Reading the interface between a nanobody and a CYTH domain protein

The surface this nanobody covers is a set of strands and adjoining loops on a CYTH domain-containing protein from Actinosynnema sp. ALI-1.44. It offers hydrophobic patches, exposed backbone groups and charges of both signs.

Target sequence: MGAPVRDKRPTRTVGVEYEYKWCVDTIDAAKDPHGFLSATVFDRHLGDVSDVVTVVQSTMYLDDERLALADAGHSLGCVVNTGALSSIAWIRLKQTILWTGRRDCLEIAERVPPEDIGRLVDAREVLPIDYARRTGMVSGRLAPVGVATQTRYKRTAVFTDSPAGMAYSVDVVEFRSPDDPATPLSRYSCLEIETNGSEHHALRQLDRLADDITDWLGTSQETATKGQLATWVTHPDHRS

Starting nanobody: EVQLVESGGGLVQAGGSLRLSCVASGITIGKYQLAWYRQPPGNERDWVATIFKGKINYADSVKGRFTVSRDNAKNTLYLQMNSLEPEDTATYYCWDNHFDIWGQGTLVTVSS

Computed backbone of the complex, before any changes:
Amino acid sequence: MGAPVRDKRPTRTVGVEYEYKWCVDTIDAAKDPHGFLSATVFDRHLGDVSDVVTVVQSTMYLDDERLALADAGHSLGCVVNTGALSSIAWIRLKQTILWTGRRDCLEIAERVPPEDIGRLVDAREVLPIDYARRTGMVSGRLAPVGVATQTRYKRTAVFTDSPAGMAYSVDVVEFRSPDDPATPLSRYSCLEIETNGSEHHALRQLDRLADDITDWLGTSQETATKGQLATWVTHPDHRS
Amino acid sequence: EVQLVESGGGLVQAGGSLRLSCVASGITIGKYQLAWYRQPPGNERDWVATIFKGKINYADSVKGRFTVSRDNAKNTLYLQMNSLEPEDTATYYCWDNHFDIWGQGTLVTVSS
């Protein structure tokens, strides 16, 4: 039996993601995510909207003993998918650059074979890990600190006044300890809107949609990352 | 297995043309929003073009010079790049927005 065909060059991406997030636990978005994502607030800003696609994925967050990433609002995680997407796994660093409402986040990601994740959690040949170490974001050993398992009900669209694409989703998240990942410790749901487009016009449209969403929901934006929330479940003394 | 594989990059003189390909496996390209992005050396990703539901949108910097097309039978997205300028030098990526899947990229170098 021959070895499986492998791509020897890893897929790596580096770029800025622009996002807004609202906690929607009290709004029951998780009971009807399709209906929630069909709200008229989106119609005013978006054309060419996709059907809802459901994505189930799990992130094992990594940090040093000081929890330096979580304390700074950054995250490093191993992302795995289920079902038809199960061949896709990533090690992904998210470094918060600016967060004054919109979170501007440097995302550095490397696709890895899912079976290799255990071996790669502190491997210097992995670009996001190497970057976090070379820039001093972490020190000492990296270890799992939290797990988030989520179901994402996702739509994609383009803005009516900008050709760049965007995505928005209701995410239903269960946070778990790495030591007992089968037992959910807490639940969280959020609405996210995001784009990878850095054009001024696209970012203005994202900001305007976010203003209308804040008015629609009657609540301010989330101030914690999913990585922080996942970490704080078992490390509540780091929550400020 | 789900992946996107770009090809067709290379060295070309200013004013020249290249055609890039993005071959998908494990997903059907006609169902999802796909995009071309590029990453100039030492810089962040720039959006190039999006195709969804038969509509194609282009960044202002490439409009009129670049053309996206699709071959559903080959599950392949194309980027035809004409009138190339040195500022078009970048690694070009194909991206699926629904599943957040990127290809490995293909390098385009435009020399004067």

Residues are numbered sequentially along each chain, not by an antibody scheme. All structures and outcomes here are model predictions, untested by experiment.

At the start, the binder's CDR2 lies against the target loop from D48 to S50, while CDR3 runs across target V53, R92, K154 and T156. Each variant is made from the best design so far and compared with it.

The first variant changes K to R at position 55, in CDR2, and is predicted to stabilize the complex. Both side chains rest against target D48 and form a salt bridge with it. Arginine's broad guanidinium group may pair better with the carboxylate, though the contacts themselves show no gain. R55 is carried forward.

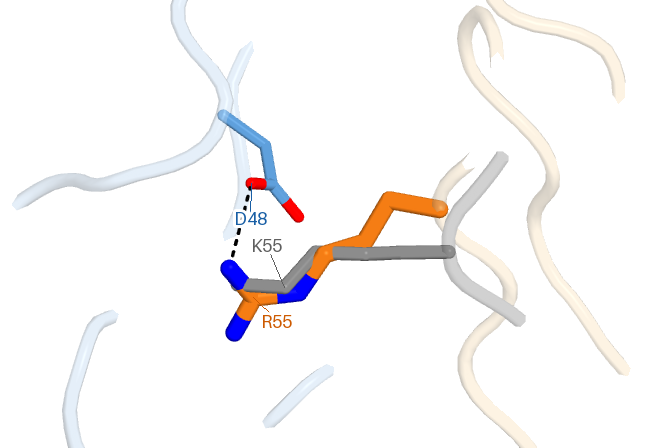
K to R at position 55 beside target D48, with the old side chain gray, the new one orange and target residues blue. The close-ups each come from a single predicted structure, whose polar contacts are dashed; only those that persist from model to model count as bonds in the text.

Changing N to R at position 97, in CDR3, is predicted to destabilize the complex greatly. Arginine keeps the backbone hydrogen bond to target K154 and the packing on T156. It trades a hydrogen bond to the M166 backbone for bonds to the G165 backbone and N196, and lies along G165 to A167. These richer contacts do not explain the loss.

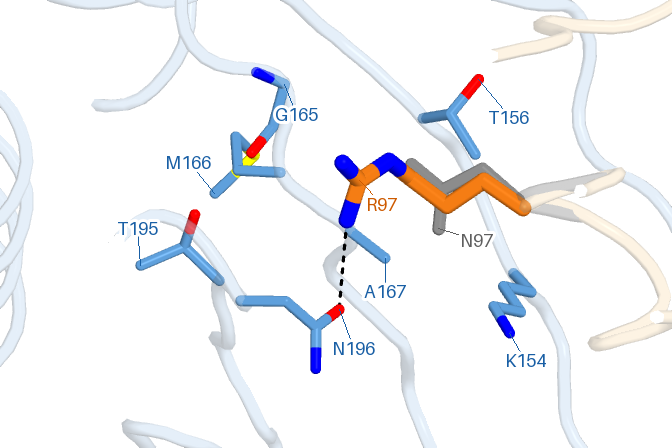
N to R at position 97 among target K154, T156, G165, M166 and N196.

Pairing N to R at position 97 with H to N at position 98 also gives predicted destabilization, though less severe. R97 sits as before. N98 keeps histidine's hydrogen bond to target S50 and adds one to T156, but loses the backbone bond to K154.

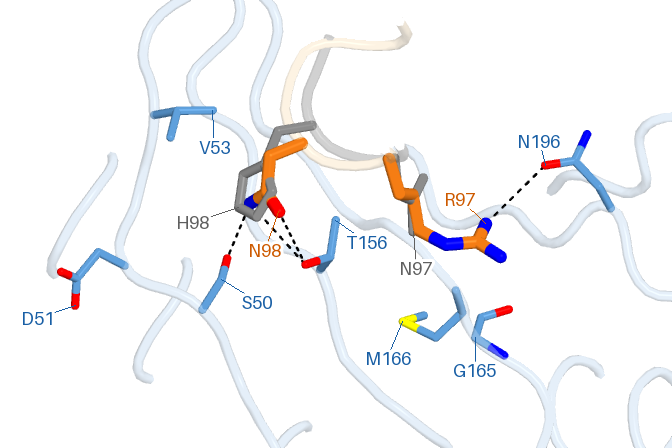
N to R at position 97 and H to N at position 98, near target S50, V53, T156 and N196.

On its own, H to N at position 98 leaves predicted stability about the same. The small amide still fits against target V53 and T156, and the bond gained to T156 may offset the one lost to K154. The best design so far retains H98.

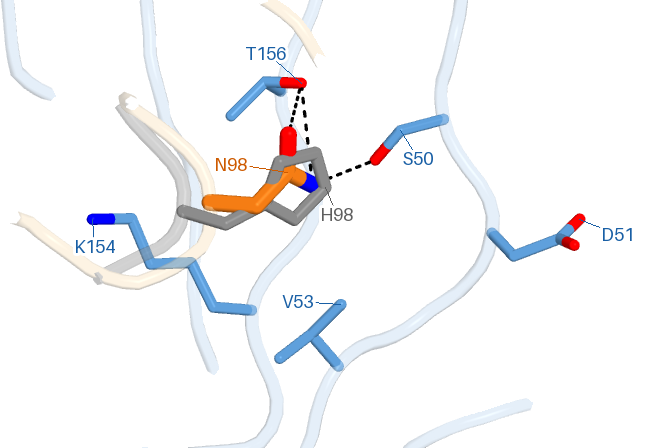
H to N at position 98 beside target S50, V53, K154 and T156.

A variant with H to K at position 98 and D to P at position 100 is predicted to destabilize the complex severely. No reliable binding arrangement emerges, so new contacts cannot be read. Proline cannot replace the salt bridge from D100 to target R92, and lysine brings a positive charge near target K154. Either could contribute.

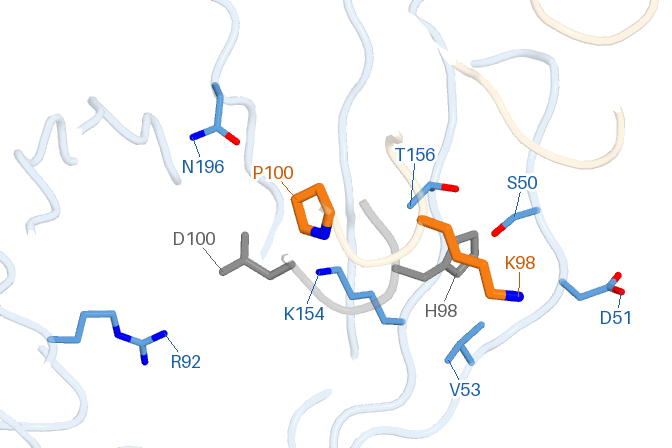
H to K at position 98 and D to P at position 100, with target S50, V53, R92 and K154.

With Y to E at position 32, in CDR1, and I to P at position 101, in CDR3, the model predicts strong destabilization. Y32 only grazes target V53, whereas I101 rests against I88; neither replacement holds a consistent contact. Lost hydrophobic packing and a constrained backbone are plausible causes, but the glutamate may matter too.

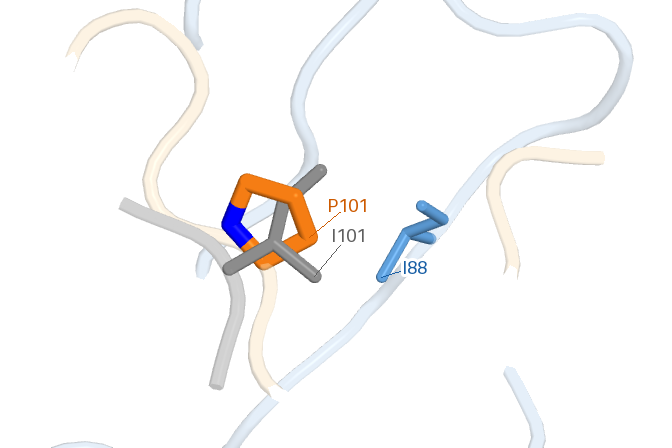
I to P at position 101 beside target I88.

Combining Y to N at position 32 with N to R at position 97 is predicted to destabilize the complex. N32 has no regular partner on the target. R97 again lies along target G165 and M166, this time without bonding to N196, and binder H98 loses its hydrogen bond to S50.

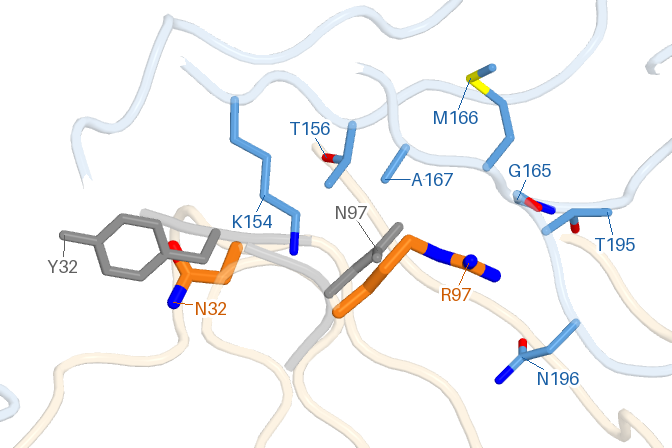
N to R at position 97 and Y to N at position 32, with target K154, T156, G165 and M166.

Changing R to D at position 55 brings a large predicted destabilization. The salt bridge to target D48 gives way to neighbouring negative charges. Repulsion is the likely cause, consistent with lysine and arginine both faring better here.

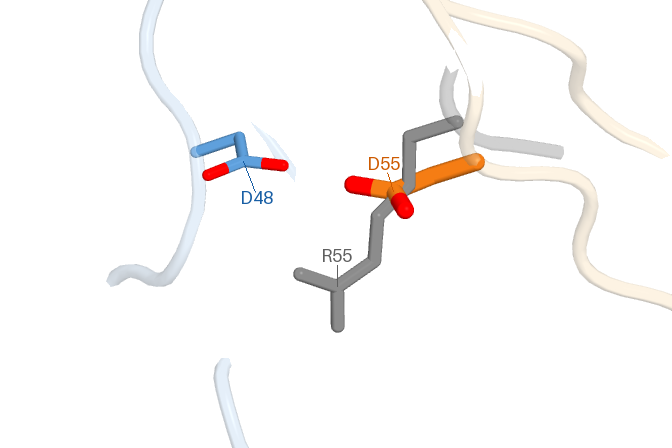
R to D at position 55 beside target D48.

The next variant carries Y to N at position 32, F to L at position 52, N to Y at position 57 and H to N at position 98. Together they are predicted to stabilize the complex. In CDR2, L52 keeps phenylalanine's contacts with target D48 and S50 and also reaches V49, A157 and V158. Y57 retains the contact with P163, adds V158 and hydrogen bonds to D48. N32 just brushes V53, and N98 bonds to S50 and T156. Fuller hydrophobic packing by CDR2 is a reasonable explanation, but no single mutation can be credited. All four are kept.

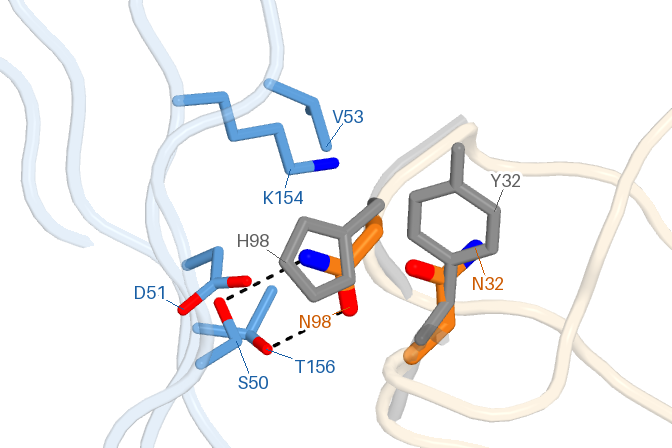
H to N at position 98 and Y to N at position 32, near target S50, V53, K154 and T156.

Another variant changes L to E at position 52, N to D at position 97, F to L at position 99 and D to N at position 100. The complex is predicted to be greatly destabilized, and the model cannot place the binder with confidence. E52 would put a negative charge by target D48, L99 offers less surface to V53 and L85, and N100 lacks the charge that pairs with R92. Their effects, and that of D97, cannot be separated.

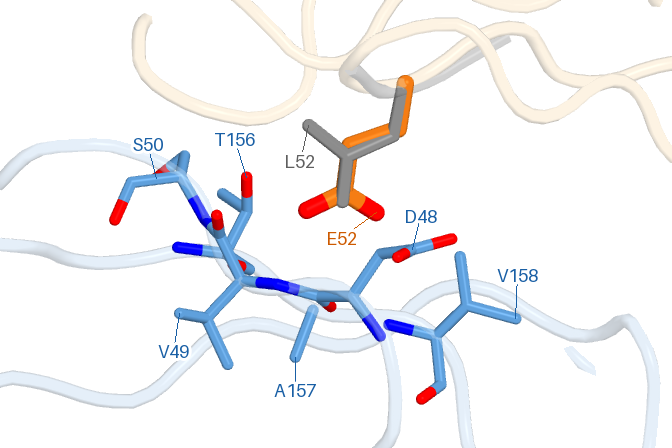
L to E at position 52, laid onto the earlier design's pose, with target D48, V49, S50, A157 and V158.

Changing Y to W at position 57 makes little difference to predicted stability. Tryptophan still covers target V158 and P163 but makes no hydrogen bond to D48, suggesting that the ring matters more than the hydroxyl. Y57 stays.

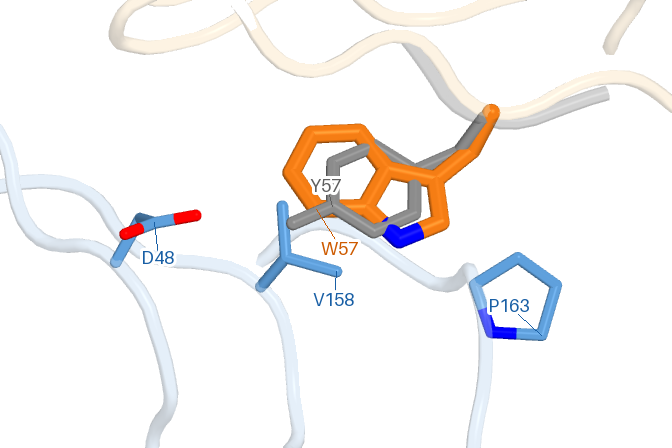
Y to W at position 57 with target D48, V158 and P163.

Together, K to N at position 31, in CDR1, and N to R at position 97 are predicted to stabilize the complex. N31 gives up lysine's salt bridge to target D51 and only skims S50 and D51. R97 lies along G165 and M166 and hydrogen bonds to N196, which binder Y37 and W95 now also engage. Y57 loses its bond to D48. Arginine made similar contacts in the variants that fared poorly, so its value may depend on the surrounding mutations, or the gain may come from N31. Both mutations are carried forward.

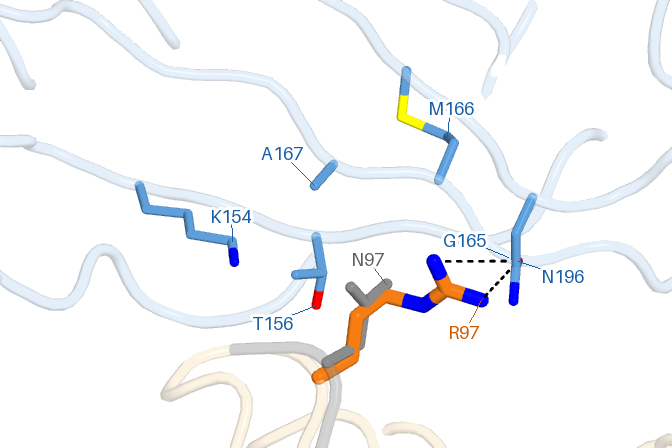
N to R at position 97 with target K154, T156, G165, M166 and N196.

Large destabilization is predicted for Y to T at position 57, W to F at position 95, N to K at position 98 and D to T at position 100, made together. The binder shifts on the target. T57 bonds to the P163 backbone but leaves V158, and F95 nearly loses touch with N196. K98 forfeits the hydrogen bonds to S50 and T156, while T100 bonds to K154 instead of pairing with R92. The cost may be spread across these changes.

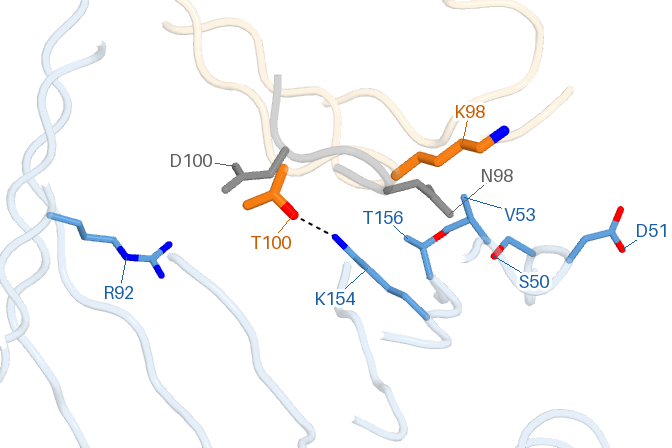
N to K at position 98 and D to T at position 100, with target S50, R92, K154 and T156.

Changing Y to L at position 57 is predicted to destabilize the complex. Leucine still meets target V158 and P163, but binder R55 loses its salt bridge to D48 and W95 leaves N196. Since tryptophan is tolerated, a broad aromatic face may help seat CDR2.

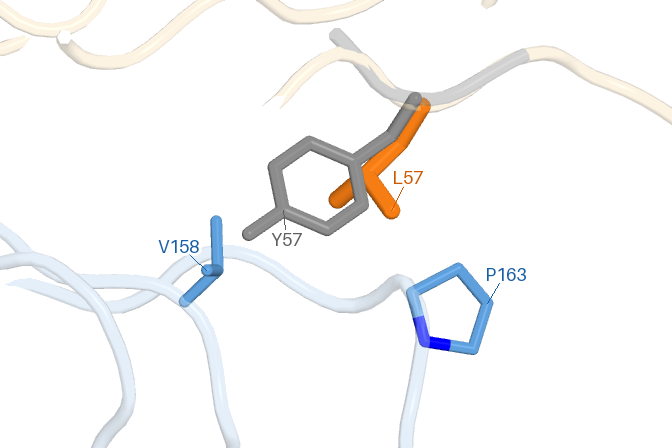
Y to L at position 57 against target V158 and P163.

The best design overall carries N31, N32, L52, R55, Y57, R97 and N98. Its interface is modelled with confidence, and its complex is predicted to be much more stable than the starting one.

Final nanobody: EVQLVESGGGLVQAGGSLRLSCVASGITIGNNQLAWYRQPPGNERDWVATILKGRIYYADSVKGRFTVSRDNAKNTLYLQMNSLEPEDTATYYCWDRNFDIWGQGTLVTVSS

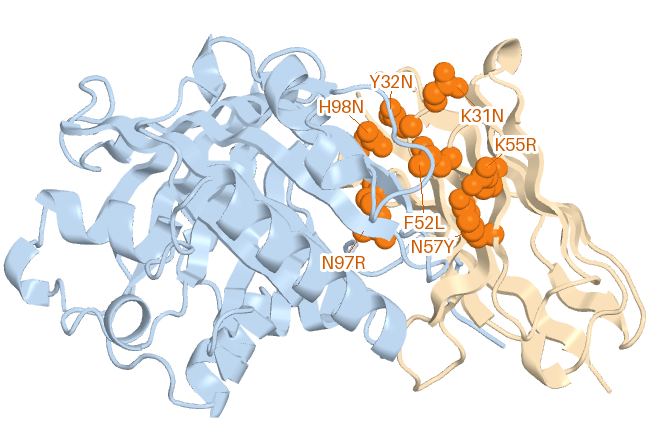
The final complex, with the target pale blue, the binder pale orange and side chains that differ from the start as orange spheres.

For this target, the predictions favor a positive residue at binder position 55, preferably arginine, opposite target D48, and an aromatic ring at 57 over V158 and P163. Leucine suits position 52, and histidine or asparagine suits 98, beside target S50 and T156. Binder F99 on target V53 and L85, D100 opposite R92, and I101 on I88 persist throughout, though none is tested alone. Arginine at 97 is favored only alongside the other final mutations. The clearest thing to avoid is a negative charge facing D48; lysine at 98, loss of D100 and proline in CDR3 also warrant caution, as each appears only in combinations predicted to be strongly destabilizing.